# Substitutions in a minibinder against an acetoacetate decarboxylase family protein

The target is an acetoacetate decarboxylase family protein from unclassified Spirulinaceae, possibly a single domain of it.

Target sequence: MAYPAPPWHLCGRALLALHLVDLAIARRFVPAELEPVTVLPGKTLGGIYLAHYTPGSTLSYSELIAVPALVRHGNSLGAWISHIYVDDADSVAGGREIWGLPKTLASFDWEQEFVSVSQGGEQLCIAHYHQPWLGLPSLIRPQIPSRIFSGLGEQLLQFASEFQGKLSLTQSRLSVPENSPLAALELERPVATAYSDSFQFIAHKPQVIGNKRSAVLSYF

Starting minibinder: SRKQLQVMLAFFDVQRAGAAAVMAEIRGLIPPGESEEAKRRRERQNVKNQDAMLARLREALRAL

This is the structural model for those sequences.
């Protein structure tokens, strides 16, 4: 298997589209061991992450991540990933075997104002984005540590990540076909969108934090 | 635009609330070779950068 050992260092451009997700919808995609974080009555915070990692990265590839909710495990806060698509087979293997993430192979067609993501001749989504709105993000380079939970076999995992780089606010919209696996999340109209074309992202090796009780954590 | 800033603040507030625990986890994963002082300095800088971003988002929200 030809995937690098963690940590993975990734750079390029990325879009994060945030959504207020209905707790009832989010619950369907979050394993029983994790509790969605309520941010407004009946709502949690989820979203779509799209990235193109360029040369200089541990691996260069494109990535689509769907997060149904920010979640809590005991006193620990993090995110759960329900769907993740990449266009590099080594990234698929590494993501599955190192982090227990349900990566599958997909195709990405990046254009100036949109990206189309497809798999097996079917469209997963089209993300449309606009030039960045001006304001505070153009001059700030935050350093943001984050936690992601995942499952591998019967084990519940967590891993840390770090983002450092330029951050801008913009607008986006997703077109999600009815037959897409993403359709059930209702993520067509993001509330807020962040963008970066100059960042460093580090995905650290995971740690086992418990055992799964639910068969949902066993799915890829 | 107010809702956009509020949601962005909510997102980064969650990350900030967990930051100390995540940085401690990262510290345990980095190979030895850096002094404890250098590790603490990096972590203090990380907190400063997060708090600066949050302050800027709050300022922008107040201006609306």

All structures and binding changes described here were predicted by a computational model, and none was measured.

## L29V

Binder residue L29, in the loop after the first helix, lay against the target's H204 and K205. L29V yielded a looser predicted binder than the starting design, which remained the working design. Valine kept H204 but traded K205 for Q207, and binder F11 lost target L70. The shorter, branched side chain may have fitted this surface less well.

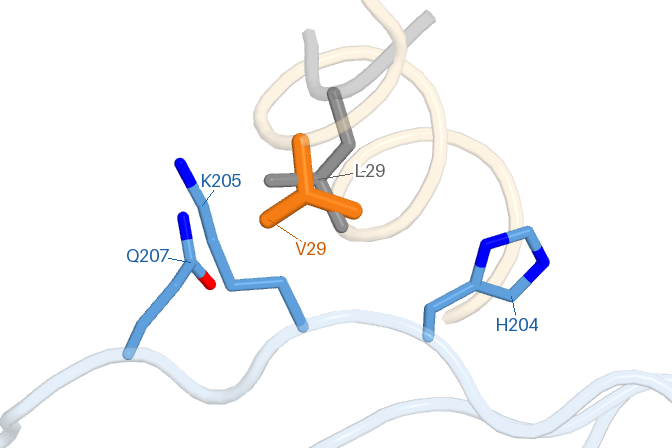
L29V beside target H204, K205 and Q207, with the old side chain gray, the new one orange and target residues blue. In every panel, a dashed line is a polar contact in that particular model; the description keeps to bonds found in a majority of the models.

## L57M

L57, on the binder's second helix, touched target L136. L57M was expected to weaken binding and was dropped. Methionine found no stable partner, and the first helix lost contact with target V191 and L70. A more flexible side chain may have braced the helices less firmly.

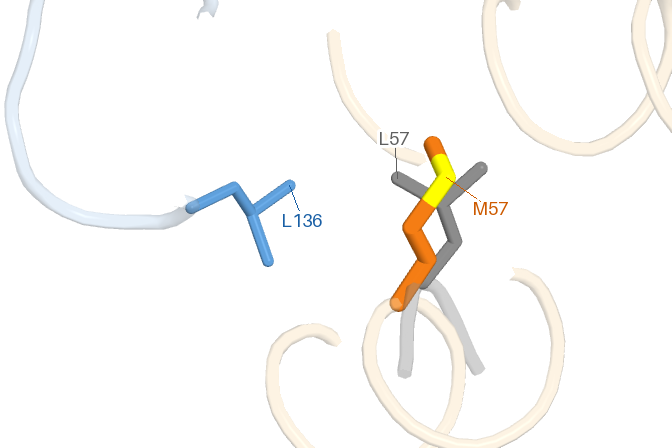
L57M with target L136.

## Q15E

Q15, midway along the binder's first helix, rested on target I144 and hydrogen-bonded to S146. Q15E tended to worsen predicted binding and was not kept. Glutamate retained both interactions, so the contacts did not explain the result. One possibility is the cost of partly burying a charge beside I144.

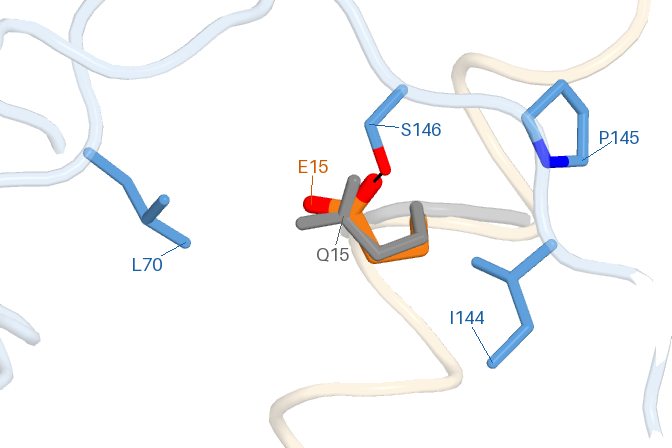
Q15E near target L70, I144, P145 and S146.

## V7A

V7, on the binder's first helix, sat among target L18, L20, V191 and A192. Under V7A, predicted affinity hardly moved, and valine stayed. Alanine reached only V191, and several contacts elsewhere disappeared, while binder M53 picked up target I140. Despite its hydrophobic surroundings, valine apparently contributed little that the binder could not spare.

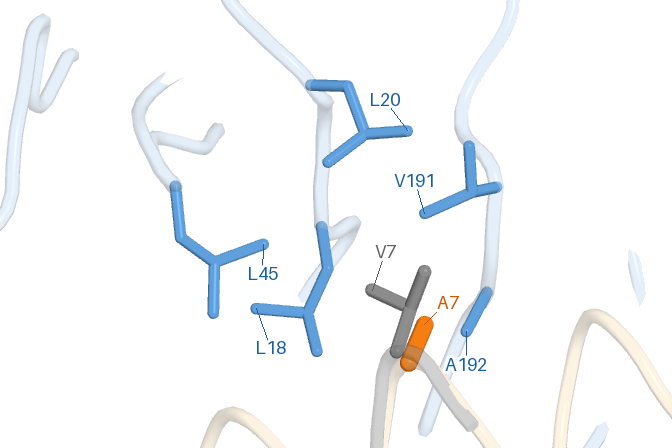
V7A among target L18, L20, L45, V191 and A192.

## A10H

A10, also on the binder's first helix, only grazed target L45. The A10H mutant was a weaker predicted binder than the working design and was set aside. Histidine made no lasting target contact, and neighboring F11 lost target L70. A bulky polar ring may have been hard to accommodate beside this hydrophobic patch.

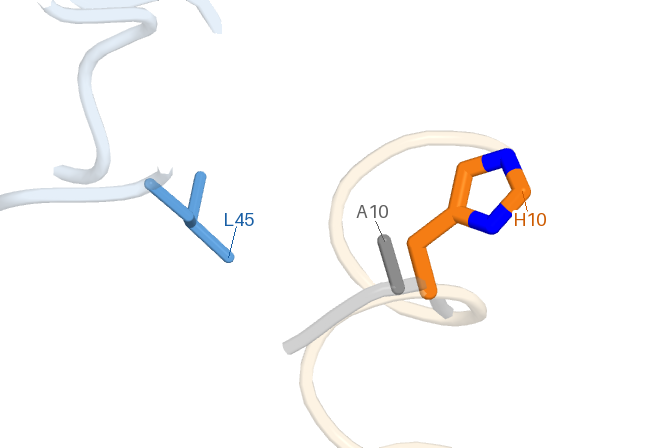
A10H with target L45.

## L29E

This substitution returned to the binder's loop leucine, which lay against target H204 and K205. L29E yielded a much looser predicted binder, and leucine was retained. The model could not place the mutant reliably, leaving no new contacts to interpret. Together with L29V, this suggested that leucine's size and hydrophobicity suited the spot, even with a target lysine nearby.

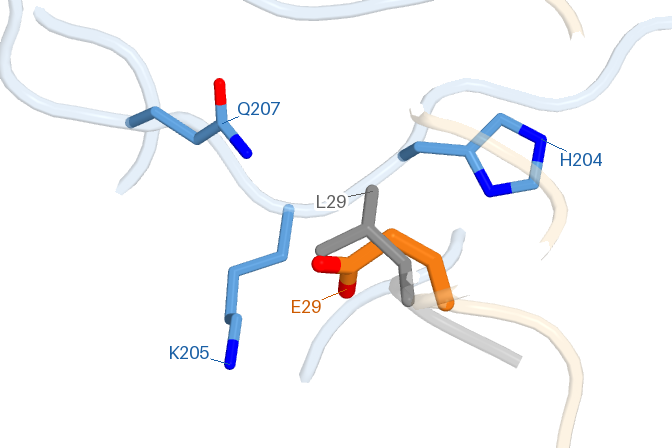
L29E with target H204, K205 and Q207.

## Q4S

Q4, near the start of the binder's first helix, touched target A192. Q4S was expected to improve binding, and this mutant became the working design. Serine kept the A192 contact and added a hydrogen bond to the backbone of target V191. A short side chain probably allowed this bond at the edge of the strand without the cost of ordering a long, flexible glutamine.

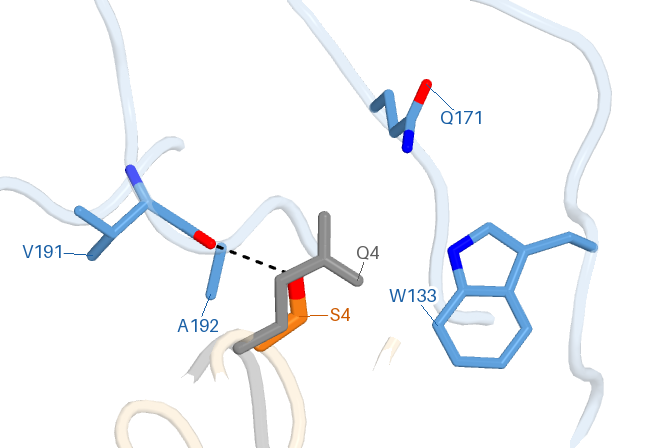
Q4S near target W133, Q171, V191 and A192.

## V22D

V22, in the later part of the binder's first helix, lay against target P145, S146, R147 and A160. V22D tended to improve predicted binding greatly and joined Q4S in the working design. Aspartate formed a salt bridge with R147 and still touched A160.

The binder also shifted on the target. Its R16 gained a hydrogen bond to the Q143 backbone and a contact with P145, and its A19 reached S146. Meanwhile, binder V7 left target L18 and V191, and F11 left L70. Pairing an acid with the arginine probably drove the gain, though the new pose may have contributed too.

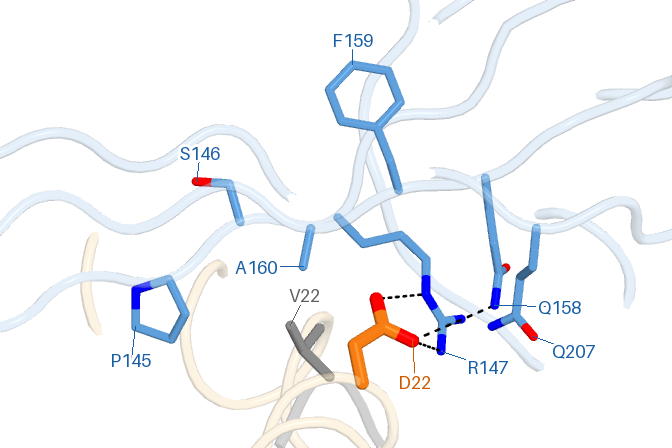
V22D with target P145, S146, R147 and A160.

## D22L

The binder's new D22 paired with target R147 and touched A160. Under D22L, predicted affinity fell steeply, so aspartate stayed. No dependable binding arrangement emerged for this mutant. Leucine, like the original valine, could not form a salt bridge, which supported the inference that charge mattered here more than hydrophobic bulk.

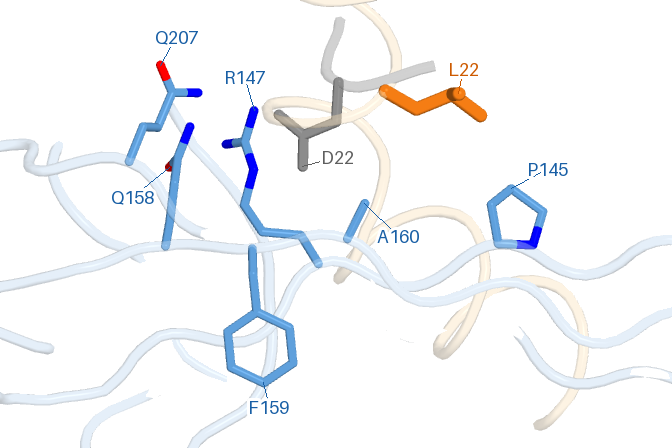
D22L laid onto the earlier design's pose, near target P145, R147, Q158 and A160.

## M8I

M8, on the binder's first helix, nestled against target L18, A192, T193 and A194. The M8I mutant was a weaker predicted binder than the working design and was discarded. Isoleucine touched the same residues, but binder D22 lost target A160, while V14 gained L77 and the G18 backbone bonded to R147. The contacts gave no clear cause, although a shorter, branched side chain may have seated the helix differently.

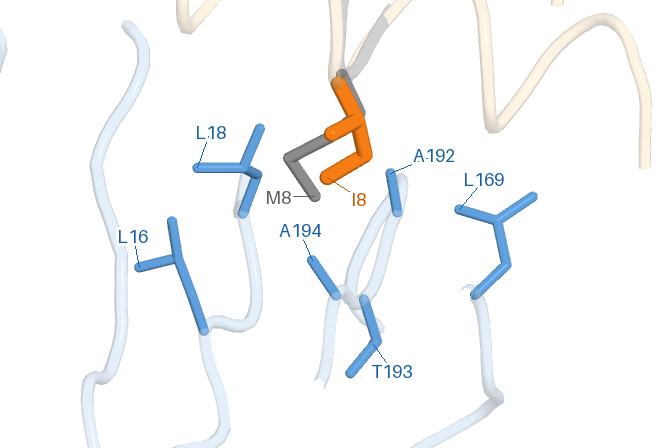
M8I among target L18, A192, T193 and A194.

## R58L

R58, on the binder's second helix, now hydrogen-bonded to the backbone of target T38 and leaned on V39. R58L yielded a predicted binder about equivalent to the working design and was not adopted. Leucine kept V39 but gave up the hydrogen bond. Binder R62 gained target L40, while F11 lost L16 and R27 lost its bond to Q143. The T38 bond appeared dispensable.

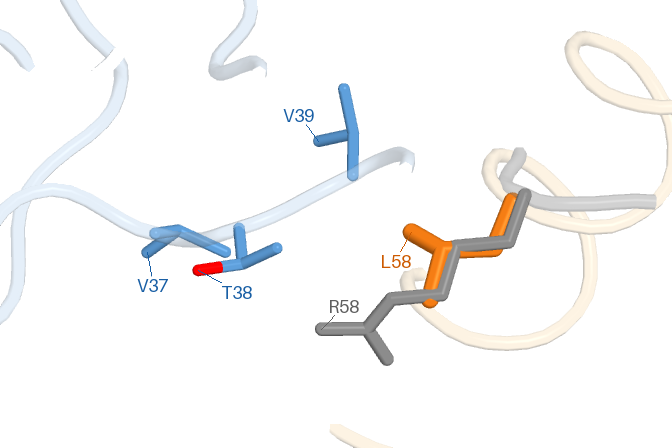
R58L beside target V37, T38 and V39.

## L54I

L54, a turn earlier on the binder's second helix, rested on target V37 and L77. L54I was expected to weaken binding severely, and leucine remained. Isoleucine held no consistent target contact. The losses spread to the first helix, where S4 left target A192, F11 left L16, and R16 lost its bond to the Q143 backbone. Because the two side chains are isomers, shape was the likely cause, with branching next to the backbone perhaps unsettling the whole fit.

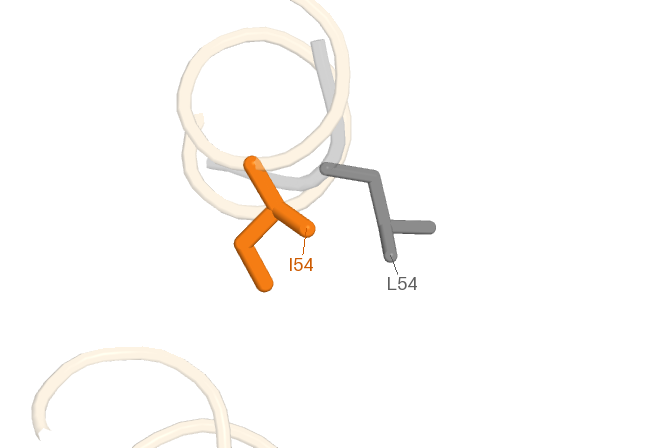
L54I, with the old binder laid onto the new pose and no target residue near enough to be drawn.

## A19M

A19, on the binder's first helix, sat against target P145 and S146. A19M tended to worsen predicted binding sharply and was not carried forward. The mutant's position on the target was too uncertain to yield contacts. The helix probably ran so close to the strand here that methionine had no room.

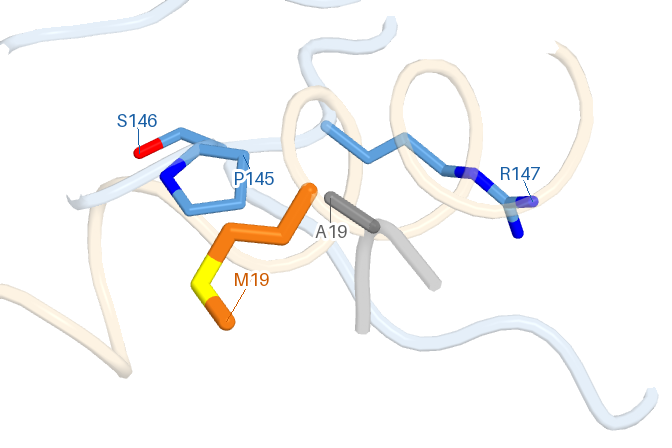
A19M laid onto the earlier design's pose, beside target P145, S146 and R147.

## E25Q

Binder E25, late in the first helix, had paired with target R147 in the starting design but now only brushed Q207. Under E25Q, predicted affinity dropped substantially, and glutamate was kept. Glutamine had no persistent partner. Binder R16 and R27 lost their bonds to target Q143 and D22 lost A160, although V7 gained A192 and the G18 backbone bonded to R147. The residue's own contacts did not explain so large a loss, but its charge may have helped at a distance, near R147.

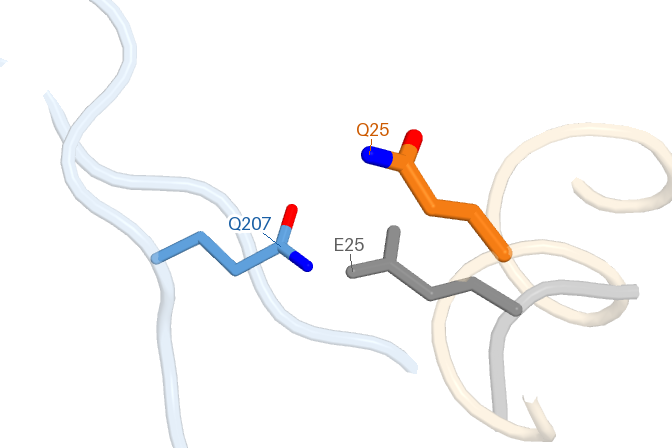
E25Q with target Q207.

## R58Q

Binder R58 still bonded to the target's T38 backbone and touched V39. The R58Q mutant was essentially no different from the working design in predicted binding, so arginine stayed. Glutamine preserved both interactions, though binder F11 lost target L16. Since leucine was also tolerated, this position seemed to need neither a positive charge nor a hydrogen bond.

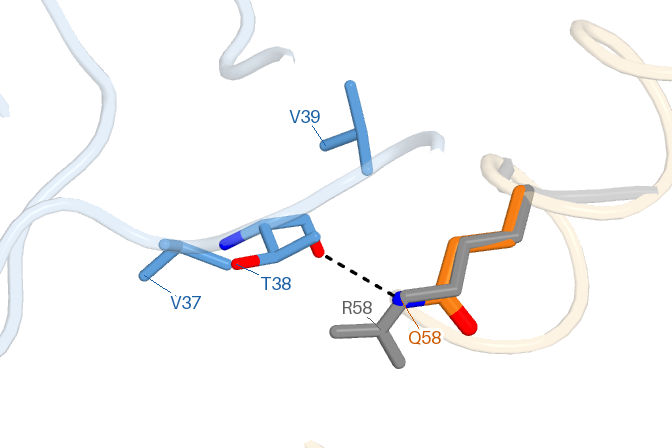
R58Q beside target V37, T38 and V39.

## D22E

Binder D22 formed a salt bridge with target R147 and contacted A160. D22E yielded a binder with about the same predicted affinity, and aspartate was retained. Glutamate kept both partners and also reached Q158 and F159. The binder's G18 backbone bonded to R147, while F11 lost L16. Both acids outperformed valine and leucine, suggesting that the negative charge counted for more than side-chain length.

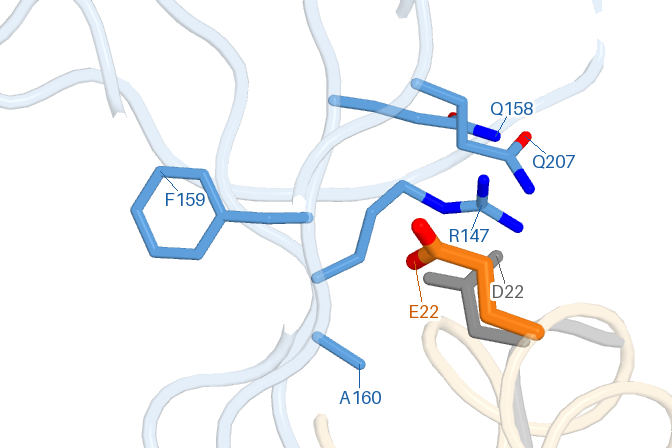
D22E with target R147, Q158, F159 and A160.

## L64I

L64, the binder's C-terminal residue, lay against target V191. L64I was expected to leave binding roughly as it was, and the working design did not change. Isoleucine only skimmed V191, and binder R27 lost its bond to target Q143. The end of the chain was probably too peripheral for its exact shape to matter much.

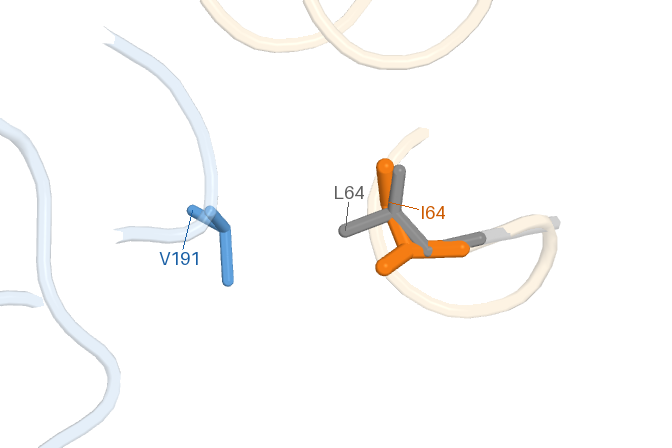
L64I with target V191.

## M8S

Binder M8 covered target L18 and the strand from A192 to A194. M8S tended to worsen predicted binding greatly and was not kept. Serine made only glancing contact with L169 and A192. Binder S4 lost both its V191 hydrogen bond and A192, and D22 lost A160. New contacts from F12 to target L16 and A194, and from the G18 backbone to R147, did not compensate. With isoleucine also falling short, the site appeared to favor a long, flexible, hydrophobic side chain.

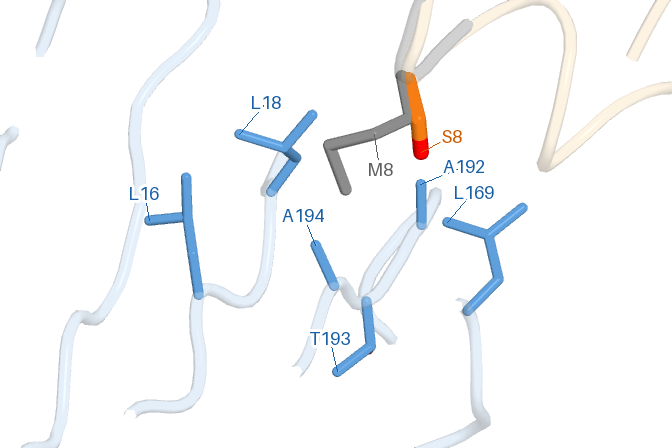
M8S among target L18, L169, A192 and A194.

## The final design

The best design was Q4S/V22D. It was predicted to bind far better than the starting design, and its interface was modelled with confidence.

Final sequence: SRKSLQVMLAFFDVQRAGAAADMAEIRGLIPPGESEEAKRRRERQNVKNQDAMLARLREALRAL

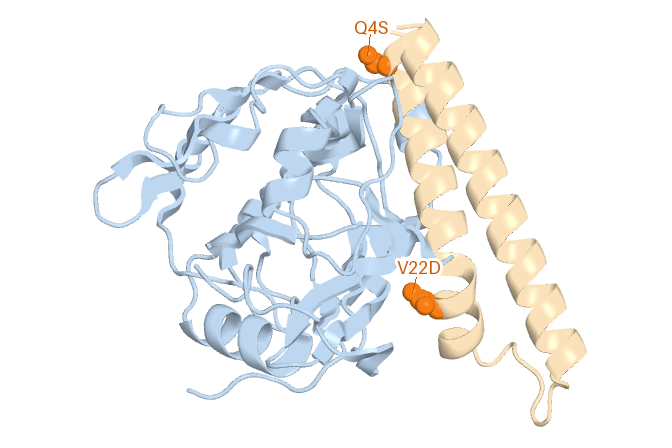
The final complex, with the target pale blue, the binder pale orange and the side chains of Q4S/V22D as orange spheres.

## What the predictions favor against this target

The predictions favored an acid at binder position 22, either aspartate or glutamate, facing target R147. Around it, they preferred a negative charge at 25, a small residue at 19 against P145 and S146, and glutamine over glutamate at 15, beside S146. Near the start of the helix, they favored serine at 4, bonding to the V191 backbone, and methionine at 8, covering L18 and A192 to A194.

On the second helix, leucine at 54 was strongly preferred against target V37 and L77. Leucine also did best at 29 and 57, though both were tested only before the pose shifted. Binder F11 and F12 supplied further hydrophobic contact, and R27 and D51 formed salt bridges with target E162 and R72, but none of these was substituted. Positions 7, 58 and 64 tolerated the changes tried.

The predictions argued against bulk at 10 or 19, a hydrophobic residue at 22, an acid at 29 and a small polar residue at 8. Even conservative swaps to side chains branched next to the backbone, at 8, 29 and 54, lowered predicted binding.